Mutating a minibinder against an Actinomycetes methyltransferase

The target is a methyltransferase from Actinomycetes, possibly just one domain of it.

Target sequence: MFDRFGYEIGCWDLARFRQRAPQDTFAAQNLQWTLLPDVWPGNAVATGLFTSWLPYDEADSFLEVGCGAGVTAVTAALRGCSRVCALDISPAAARNTRLNAARHGVDASMTVLTSDLFSGLGQSDRFDLIYWNSPYAEAPADHRYETPLEYAVFDADYAMHRRYFADAPRHMTDGARLFLGFSETIGNSGRLGELAAEAGFTASVYRREVFSVALDVPGLPASDGETELDYVLYEFRQA

Starting binder sequence: MDQKEILQAVQDAESGAEDIEKLIEKIEEMIKELKENPTENSELYIDLLEQALQQLKQEQEAEEEE

Computed backbone of the complex, before any changes:
């Protein structure tokens, strides 16, 4: 059975994003970024933490799955990765990332593709550092994706997570490092570990931060207290 | 300054504050305090608050151009 707690947080996040006042730009990583309609820039705390934590200095090539507005992929190029590939299932997100690559002067080192996970890559495309800030919330197996934004929040039956682990090895160089941005509070970490193990990976925590937040989420018990929320960057190694 | 206050201010900015000028002033004070009394995650919190501040100033500017 899927994790109802995380699913309801995911619904709440999506609803709140849809109610935000329009904005054409946003600040992150001490830079300004273009934001196109129907592109979710991601949770600012999660994006900020994960982008800051990734070990770019040890990689010549970087691949991001689910690039959104492009903050992490563009940052990888700015931090010296000589070849960066950014993938998103949303054509609007891919276009947004291209705009931000050009805005920050790194478009010559970046390839941006509309892609269902790895599907847009060639069979010989391999990377030193692979990263996905995944949709944390598990959704029911029969979940119907009605807008591109839902792919940023939900994964029905964790089917996209299963495919990530199954397909990543063909795109890893020798000594490549595989990462996933996640939340154990929102996501089903037990299920995640099982899916990684099915593909021959063992998971370890690379970095984690824990926060206390006051949440008022419809569909969950009301609380006058605080809820613990985490963001974790997992690393996965093959056996 | 605790993490709850920071996240609440970011949340208020995202939901369209009733008094934009007052929230701007509050966030500016929070940023100043974090710069003067840095903690382990101050850079991240400042980034969050500056993102919220930019959102609010864009909303204020749009209202004035009407």
């Amino acid at each position: 059975m899927f994790d109802r707690f995380g699913y309801e947080i995911g619904c709440w996040d999506l609803a709140r994003f849809r109610q935000r006042a329009p904005q054409d730009t946003f600040a992150a990583q001490n830079l300004q970024w273009t934001l196109l309609p129907d592109v979710w820039p991601g949770n600012a705390v999660a994006t900020g933490l994960f982008t800051s934590w990734l070990p770019y200095d040890e990689a010549d090539s970087f691949l991001e799955v689910g690039c959104g507005a492009g903050v992490t992929a563009v940052t990888a190029a700015l931090r010296g990765c000589s070849r960066v590939c950014a993938l998103d299932i949303s054509p609007a997100a891919a276009r947004n990332t291209r705009l931000n690559a050009a805005r920050h002067g790194v478009d010559a080192s970046m390839t941006v593709l509309t892609s269902d996970l790895f599907s847009g890559l060639g069979q010989s495309d391999r990377f030193d550092l692979i990263y996905w800030n995944s949709p944390y919330a598990e959704a029911p197996a029969d979940h119907r994706y009605e807008t591109p934004l839902e792919y940023a929040v939900f994964d029905a039956d964790y089917a996209m997570h299963r495919r990530y682990f199954a397909d990543a090895p063909r795109h890893m160089t020798d000594g490549a490092r595989l990462f996933l941005g996640f939340s154990e509070t929102i996501g089903n970490s037990g299920r995640l570990g099982e899916l990684a193990a099915e593909a021959g990976f063992t998971a370890s925590v690379y970095r984690r931060e824990v926060f206390s937040v006051a949440l008022d989420v419809p569909g969950l018990p009301a609380s006058d207290g605080e809820t613990e929320l985490d963001y974790v960057l997992y690393e996965f190694r093959q056996a | 300054m605790d993490q709850k206050e920071i996240l609440q201010a970011v949340q208020d900015a995202e939901s369209g504050a009733e008094d934009i000028e007052k929230l701007i002033e509050k966030i500016e004070e929070m940023i100043k305090e974090l710069k003067e009394n840095p903690t382990e995650n101050s850079e991240l919190y400042i980034d969050l608050l500056e993102q919220a501040l930019q959102q609010l100033k864009q909303e204020q500017e749009a209202e004035e151009e009407e």

All structures and binding outcomes here are computed predictions, not laboratory measurements.

Q: The first baseline is the starting binder, which cannot be placed reliably on the target, so its contacts are unknown. Is the Glu14→Gln + Glu40→Lys + Asp47→His variant predicted to bind more strongly?

A: No, it is predicted to bind more weakly. Replacing these acidic side chains in helix 1, a loop and helix 3 leaves the placement uncertain, with no contacts to explain the decline.

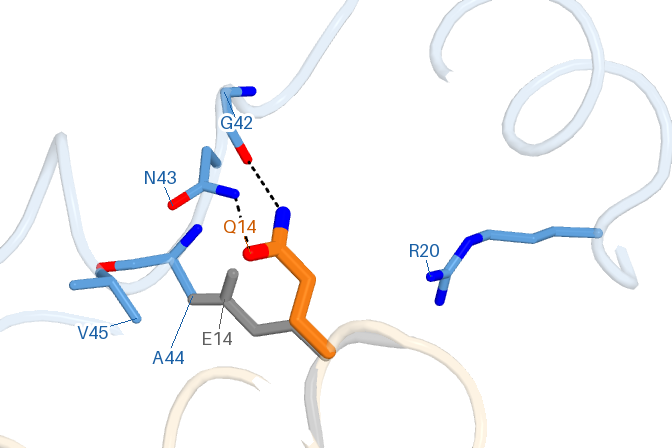
Glu14→Gln near the target's Arg20, Asn43 and Ala44, with the old binder laid onto the new pose, the old side chain gray, the new one orange and target residues blue. Here and below, any dashes link polar atoms that lie close in one sampled model; the description keeps to bonds found in a majority of the models.

Q: Does Gln3→Leu + Leu48→Phe + Gln54→Met, in helices 1 and 3 and again with no known contacts, leave predicted binding better or worse than the baseline?

A: Worse, by prediction. The added hydrophobic surface does not settle the binder into a position, and the cause of the loss is unclear.

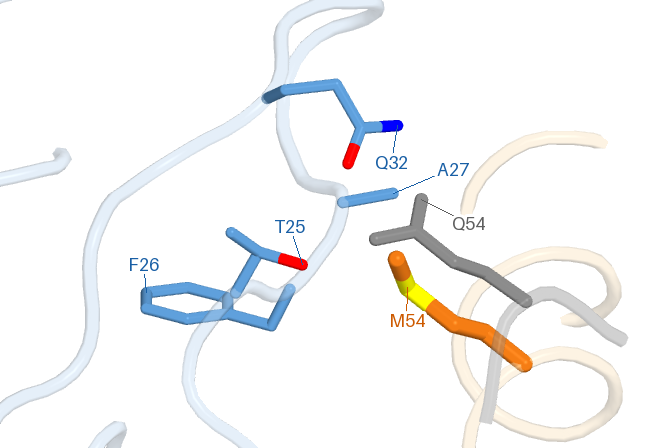
Gln54→Met with the target's Thr25, Phe26, Ala27 and Gln32.

Q: Suppose someone swaps in Leu7→Ala + Asp47→Gln + Gln51→Met, in the same helices of the unplaced binder. Would that be an upgrade?

A: No, a predicted downgrade. These mutations shorten a hydrophobic side chain, remove a charge and replace a polar group, but without a trustworthy complex none can be singled out.

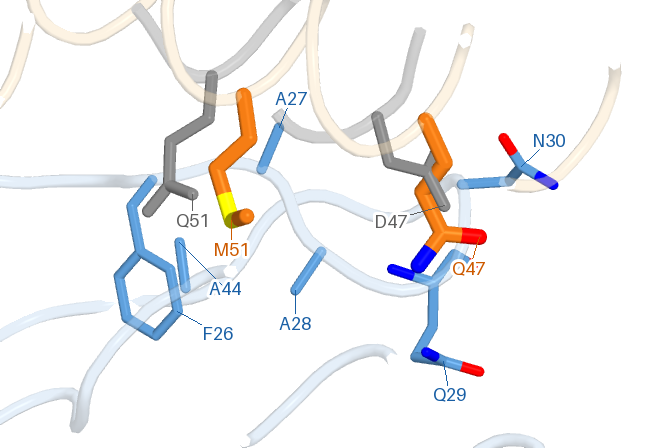
Asp47→Gln + Gln51→Met with the target's Phe26 through Asn30 and Ala44.

Q: Is Leu48→Lys + Gln58→Phe + Glu59→Tyr, at helix 3 positions with no established partners, predicted to strengthen binding?

A: No, the modelled binding is weaker. A new positive charge and added aromatic rings still yield no dependable arrangement to interpret. The starting sequence remains the baseline.

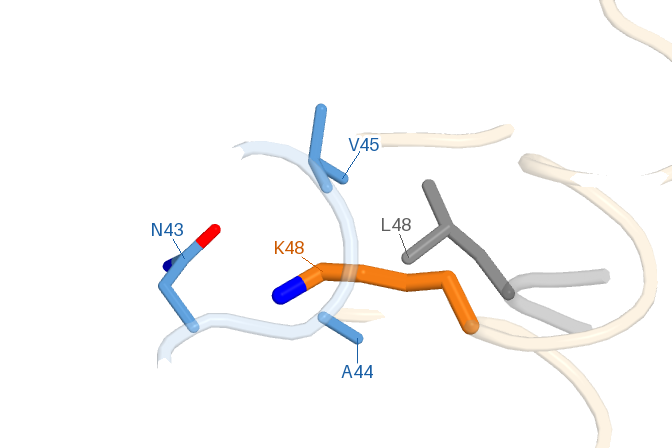
Leu48→Lys with the target's Asn43, Ala44 and Val45.

Q: Does Leu7→Ile + Leu44→Phe + Gln55→Arg, in helices 1 and 3 where the partners are likewise unknown, make predicted binding better or worse?

A: Better, in the prediction, and this becomes the baseline. The binder now has a credible position. Ile7 rests against the target's Val45 and Phe211, and Phe44 lies on the target's Gly48 and Leu49. Arg55 meets the target's Arg20 despite their like charges. Hydrophobic fit plausibly anchors the helices, since glycine leaves room for a ring, but the mutations share the credit.

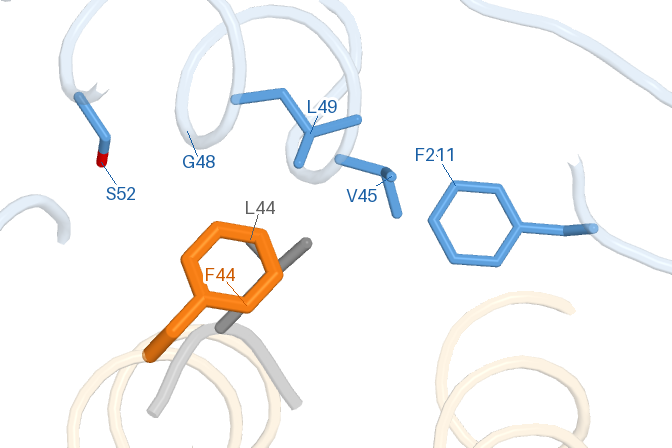
Leu44→Phe with the target's Val45, Gly48, Leu49, Ser52 and Phe211.

Q: Binder Gln3 leans on the target's Phe211, Phe44 covers its Gly48 and Leu49, and Glu59 grazes its Ala21. Would Gln3→Asp + Phe44→Leu + Glu59→Asn be an upgrade?

A: No, it is a computed downgrade, and the placement becomes unreliable again. Leucine may cover the patch around the target's Gly48 less well than a flat ring does, although this trial does not isolate that mutation.

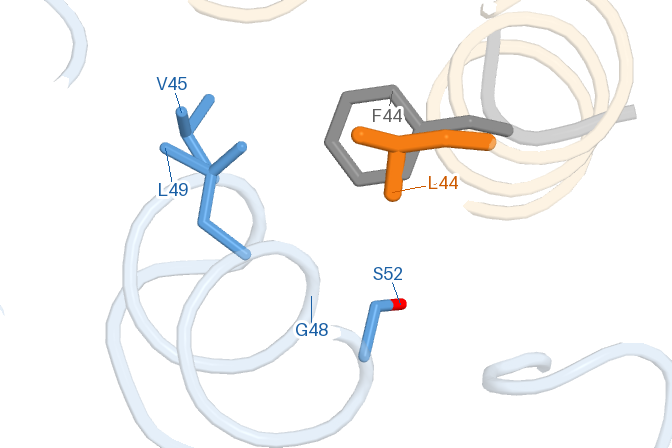
Phe44→Leu with the target's Val45, Gly48, Leu49 and Ser52.

Q: Binder Glu50, in helix 3, only brushes the target's Ala27. Is the Glu50→Gln variant predicted to bind more strongly?

A: Yes, it is predicted to bind more strongly, and it is carried forward. Gln50 makes the same faint contact, so contacts do not explain the gain. Removing a negative charge from a very acidic binder may help.

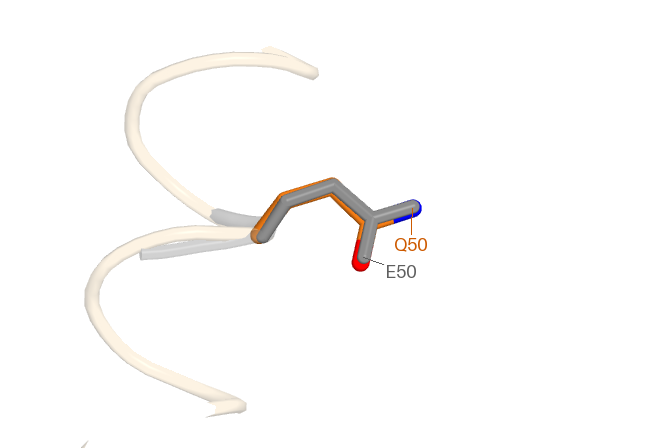
Glu50→Gln, with no target residue close enough to be drawn.

Q: Binder Gln11, in helix 1, has no consistent partner on the target. Does Gln11→Phe leave binding better or worse than the baseline?

A: Better, as modelled, and Phe11 joins the baseline. The ring settles against the target's Val213 and Leu229, while binder Asp47 loses contact with the target's Ala28. This mutation stands alone, and the likely reason it helps is that it buries hydrophobic surface that glutamine left unused.

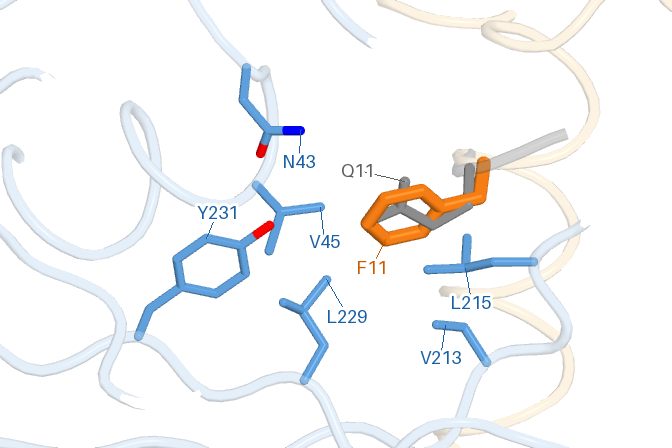
Gln11→Phe with the target's Val45, Val213, Leu215, Leu229 and Tyr231.

Q: Binder Gln3 touches the target's Phe211, Lys4 forms a salt bridge with its Glu226, and Gln50 skims its Ala27 and Asn30. Would Gln3→Tyr + Lys4→His + Gln50→Trp be an upgrade?

A: No, a downgrade is predicted. Neither Tyr3 nor Trp50 finds a lasting partner. His4 contacts the target's Phe211 and hydrogen-bonds to the backbone of its Ser212, but the salt bridge is gone. Histidine is shorter than lysine and mostly uncharged, so the lost charge pair may contribute.

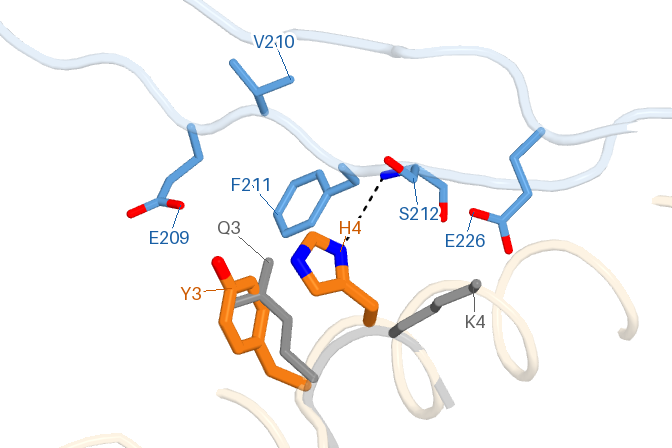
Lys4→His + Gln3→Tyr with the target's Glu209 through Ser212 and Glu226.

Q: Binder Asp47 hydrogen-bonds to the backbone of the target's Gln29 and Asn30. Gln54 bonds to the target's Thr25 and Gln32 and lies against its Phe26, while Arg55 adjoins its Arg20. Is Asp47→Asn + Gln54→His + Arg55→Lys predicted to bind more strongly?

A: No, it is predicted to bind far more weakly. Asn47 still touches the target's Gln29 and Asn30 but loses the backbone bonds. His54 bonds to the target's Thr25 but not its Gln32, and Lys55 only grazes its Gln23. Binder Gln58 also loses a hydrogen bond to that Gln23, and Gln51 leaves the target's Ala28. A carboxylate accepts backbone hydrogen bonds especially well, making the loss of Asp47 a plausible, unproven cause.

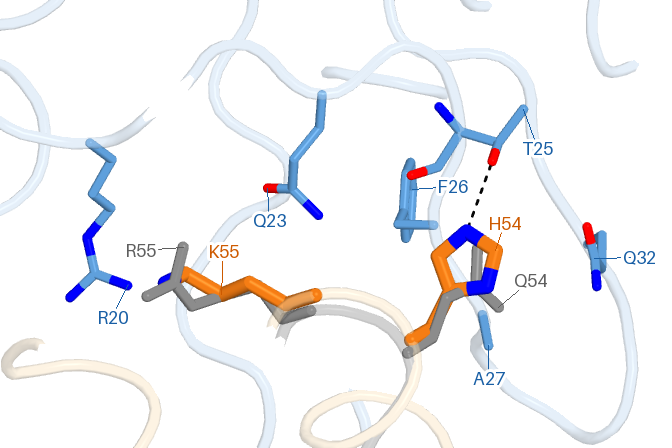
Gln54→His + Arg55→Lys with the target's Arg20, Gln23, Thr25, Phe26 and Gln32.

Q: Binder Gln54 bridges the target's Thr25 and Gln32 beside its Phe26. Does Gln54→Lys leave binding better or worse?

A: Neither; predicted binding looks about equal, and the baseline stands. Lys54 keeps those partners, presumably because it too offers a long chain ending in a hydrogen-bond donor. Nearby, binder Arg55 gains a bond to the backbone of the target's Ala21, while Gln58 loses one to the target's Thr25.

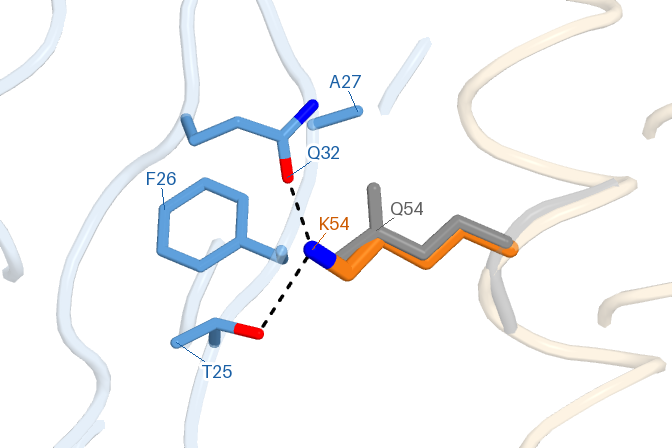
Gln54→Lys with the target's Thr25, Phe26, Ala27 and Gln32.

Q: Binder Ile7 contacts the target's Phe211, Gln8 bonds to the backbone of its Ala214, and Ser15 lightly touches its Trp12 and Arg16. Would Ile7→Leu + Gln8→Tyr + Ser15→Asp be an upgrade?

A: No, the computed result is a downgrade. Leu7 retains its contact, Tyr8 keeps the backbone bond and reaches the target's Val213, and Asp15 forms a salt bridge with the target's Arg16. However, binder Phe11 loses the target's Val213 and Leu229. The tyrosine may crowd it out, costing more than the new contacts repay.

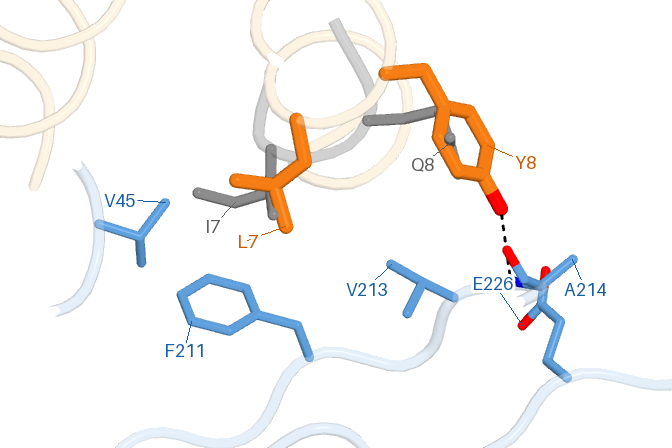
Gln8→Tyr + Ile7→Leu with the target's Val45, Phe211, Val213 and Ala214.

Q: Binder Ser15 just reaches the target's Trp12 and Arg16, Lys32 in helix 2 has no regular target contact, and Gln51 sits against the target's Ala27 and Ala28. Is Ser15→His + Lys32→Gln + Gln51→Gly predicted to bind more strongly?

A: Yes, stronger binding is predicted, and all three mutations enter the baseline. His15 lies against the target's Trp12 and Arg16, hydrogen-bonds to its Asp13, and bonds to that Arg16 through the binder backbone. Binder Glu14 trades its own backbone bond to Arg16 for a bond to the target's Asn43. Gln32 still has no partner, and Gly51 only skims the target's Ala27. A polar ring suits this mixed aromatic and charged patch, so His15 is the likeliest contributor, though it is not tested alone.

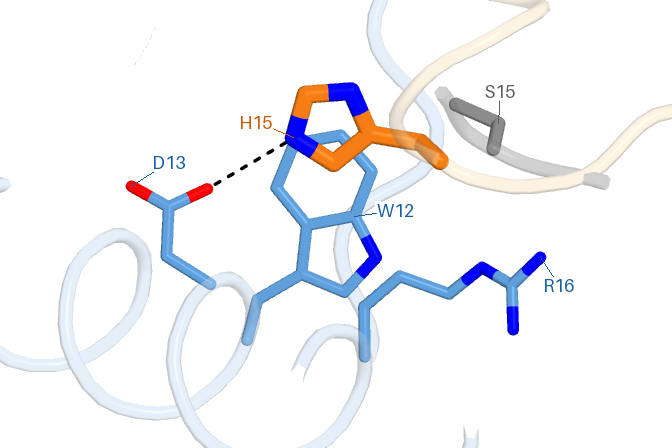
Ser15→His with the target's Trp12, Asp13 and Arg16.

Q: Binder Gln54 still bonds to the target's Thr25 and Gln32 and touches its Phe26. Does Gln54→His alone leave binding better or worse?

A: Neither; the modelled binding is about level, so Gln54 stays. His54 keeps a bond to the target's Thr25 and lies along its Thr25, Phe26 and Ala27, perhaps offsetting the lost bond to its Gln32. This suggests that the earlier large drop owed more to Asp47→Asn or Arg55→Lys, although the baseline has since changed.

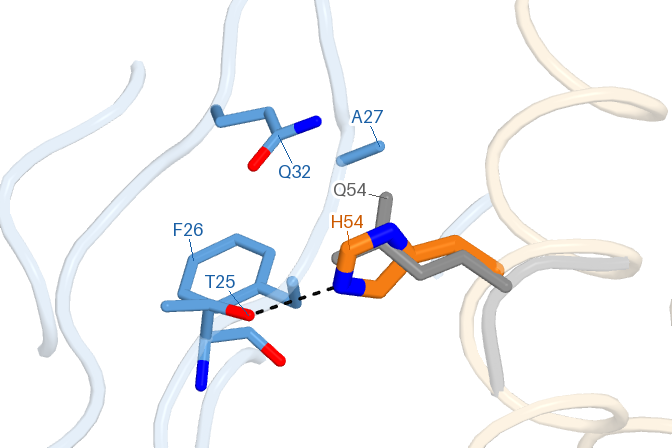
Gln54→His with the target's Thr25, Phe26, Ala27 and Gln32.

Q: Binder Lys35, in helix 2, makes no persistent target contact. Would Lys35→Arg be an upgrade?

A: No, more of a wash in the prediction, and it is not kept. Arg35 finds no partner either. Exchanging positive side chains away from the interface probably changes little that the target encounters.

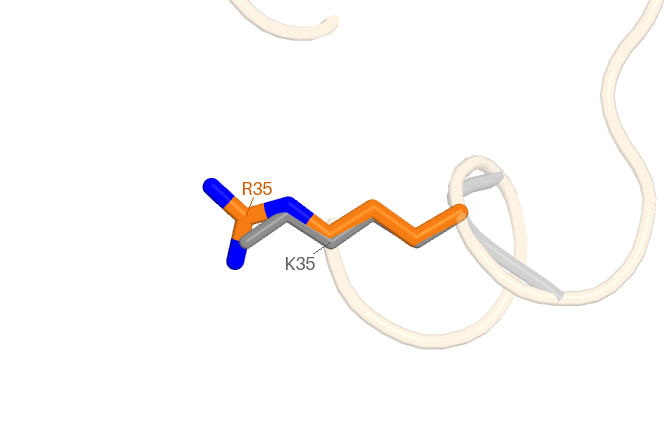
Lys35→Arg, with no target residue near enough to be drawn.

Q: Binder Asp2, in the opening loop, has no stable partner. Gln3 touches the target's Phe211, and Gln54 engages its Thr25, Phe26 and Gln32. Is Asp2→Thr + Gln3→Asp + Gln54→His predicted to bind more strongly?

A: No, predicted binding is comparable, and the baseline is unchanged. Neither Thr2 nor Asp3 holds a contact. His54 bonds to the target's Thr25, including its backbone, while binder Gln58 loses its bond to that backbone. The contact made by Gln3 seems dispensable, which strengthens the suspicion that Phe44→Leu caused the earlier loss of placement.

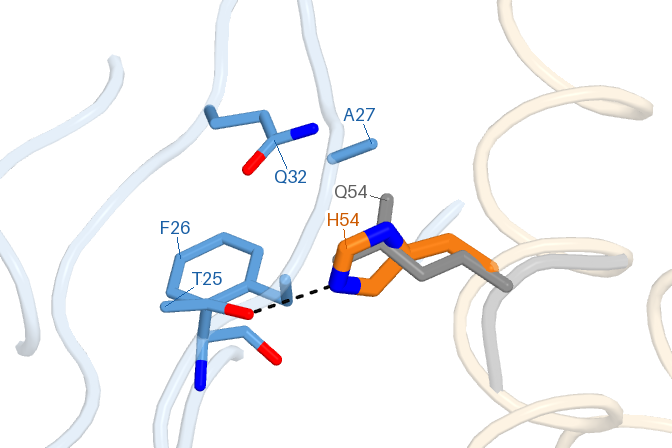
Gln54→His with the target's Thr25, Phe26, Ala27 and Gln32.

Q: Binder Arg55 lies against the target's like-charged Arg20 and its Gln23, and bonds to the backbone of its Ala21. Does Arg55→Met leave binding better or worse?

A: Neither; computed binding looks about equal, and Arg55 stays. Met55 still rests on the target's Arg20 and Gln23. The charge repulsion disappears, but so do the backbone bond and the bond from binder Gln58 to the target's Gln23. These effects may cancel.

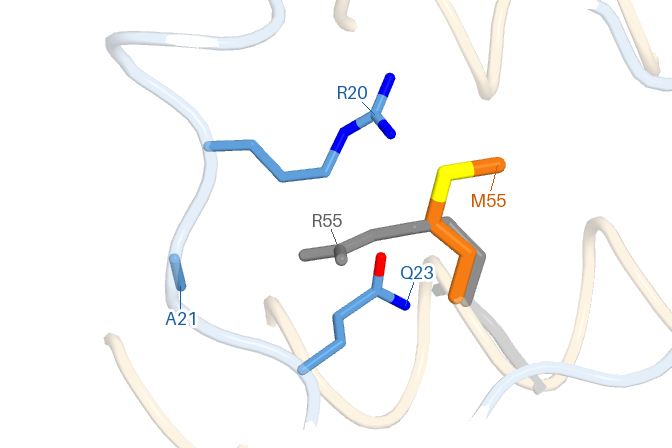
Arg55→Met with the target's Arg20, Ala21 and Gln23.

Q: Which design comes out best overall?

A: The one carrying Leu7→Ile + Gln11→Phe + Ser15→His + Lys32→Gln + Leu44→Phe + Glu50→Gln + Gln51→Gly + Gln55→Arg. It is predicted to bind far better than the start, with a confidently modelled interface.

Final binder sequence: MDQKEIIQAVFDAEHGAEDIEKLIEKIEEMIQELKENPTENSEFYIDLLQGALQRLKQEQEAEEEE

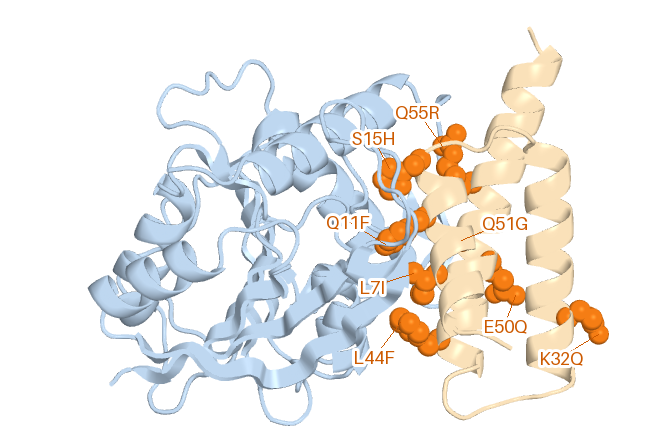
The final complex, with the target pale blue, the binder pale orange and side chains that differ from the start as orange spheres.

Q: What does this target want from a binder?

A: The predictions favor hydrophobic side chains from helices 1 and 3 around the target's Val45. Binder Ile7, Val10, Phe11 and Leu48 all meet that residue. Ile7 also reaches the target's Phe211, Phe11 its Val213 and Leu229, and Phe44 its Gly48 and Leu49. The ring at position 11 has the clearest support, having been tested alone.

Around this core, the predictions favor well-matched polar groups. Binder Lys4 pairs with the target's Glu226, Gln8 bonds to the backbone of its Ala214, Glu14 bonds to its Asn43, and His15 fits its Trp12, Asp13 and Arg16. On helix 3, Asp47 holds the backbone of the target's Gln29 and Asn30, and Gln58 bonds to its Gln23 and Thr25. Position 54 accepts glutamine, lysine or histidine, all able to bond to the target's Thr25. Position 55 accepts arginine or methionine, and position 50 does better with glutamine than glutamate.

The predictions argue against giving up the charges of binder Lys4 or Asp47, shrinking Phe44, or adding bulk that could displace Phe11, though each warning rests on combined mutations.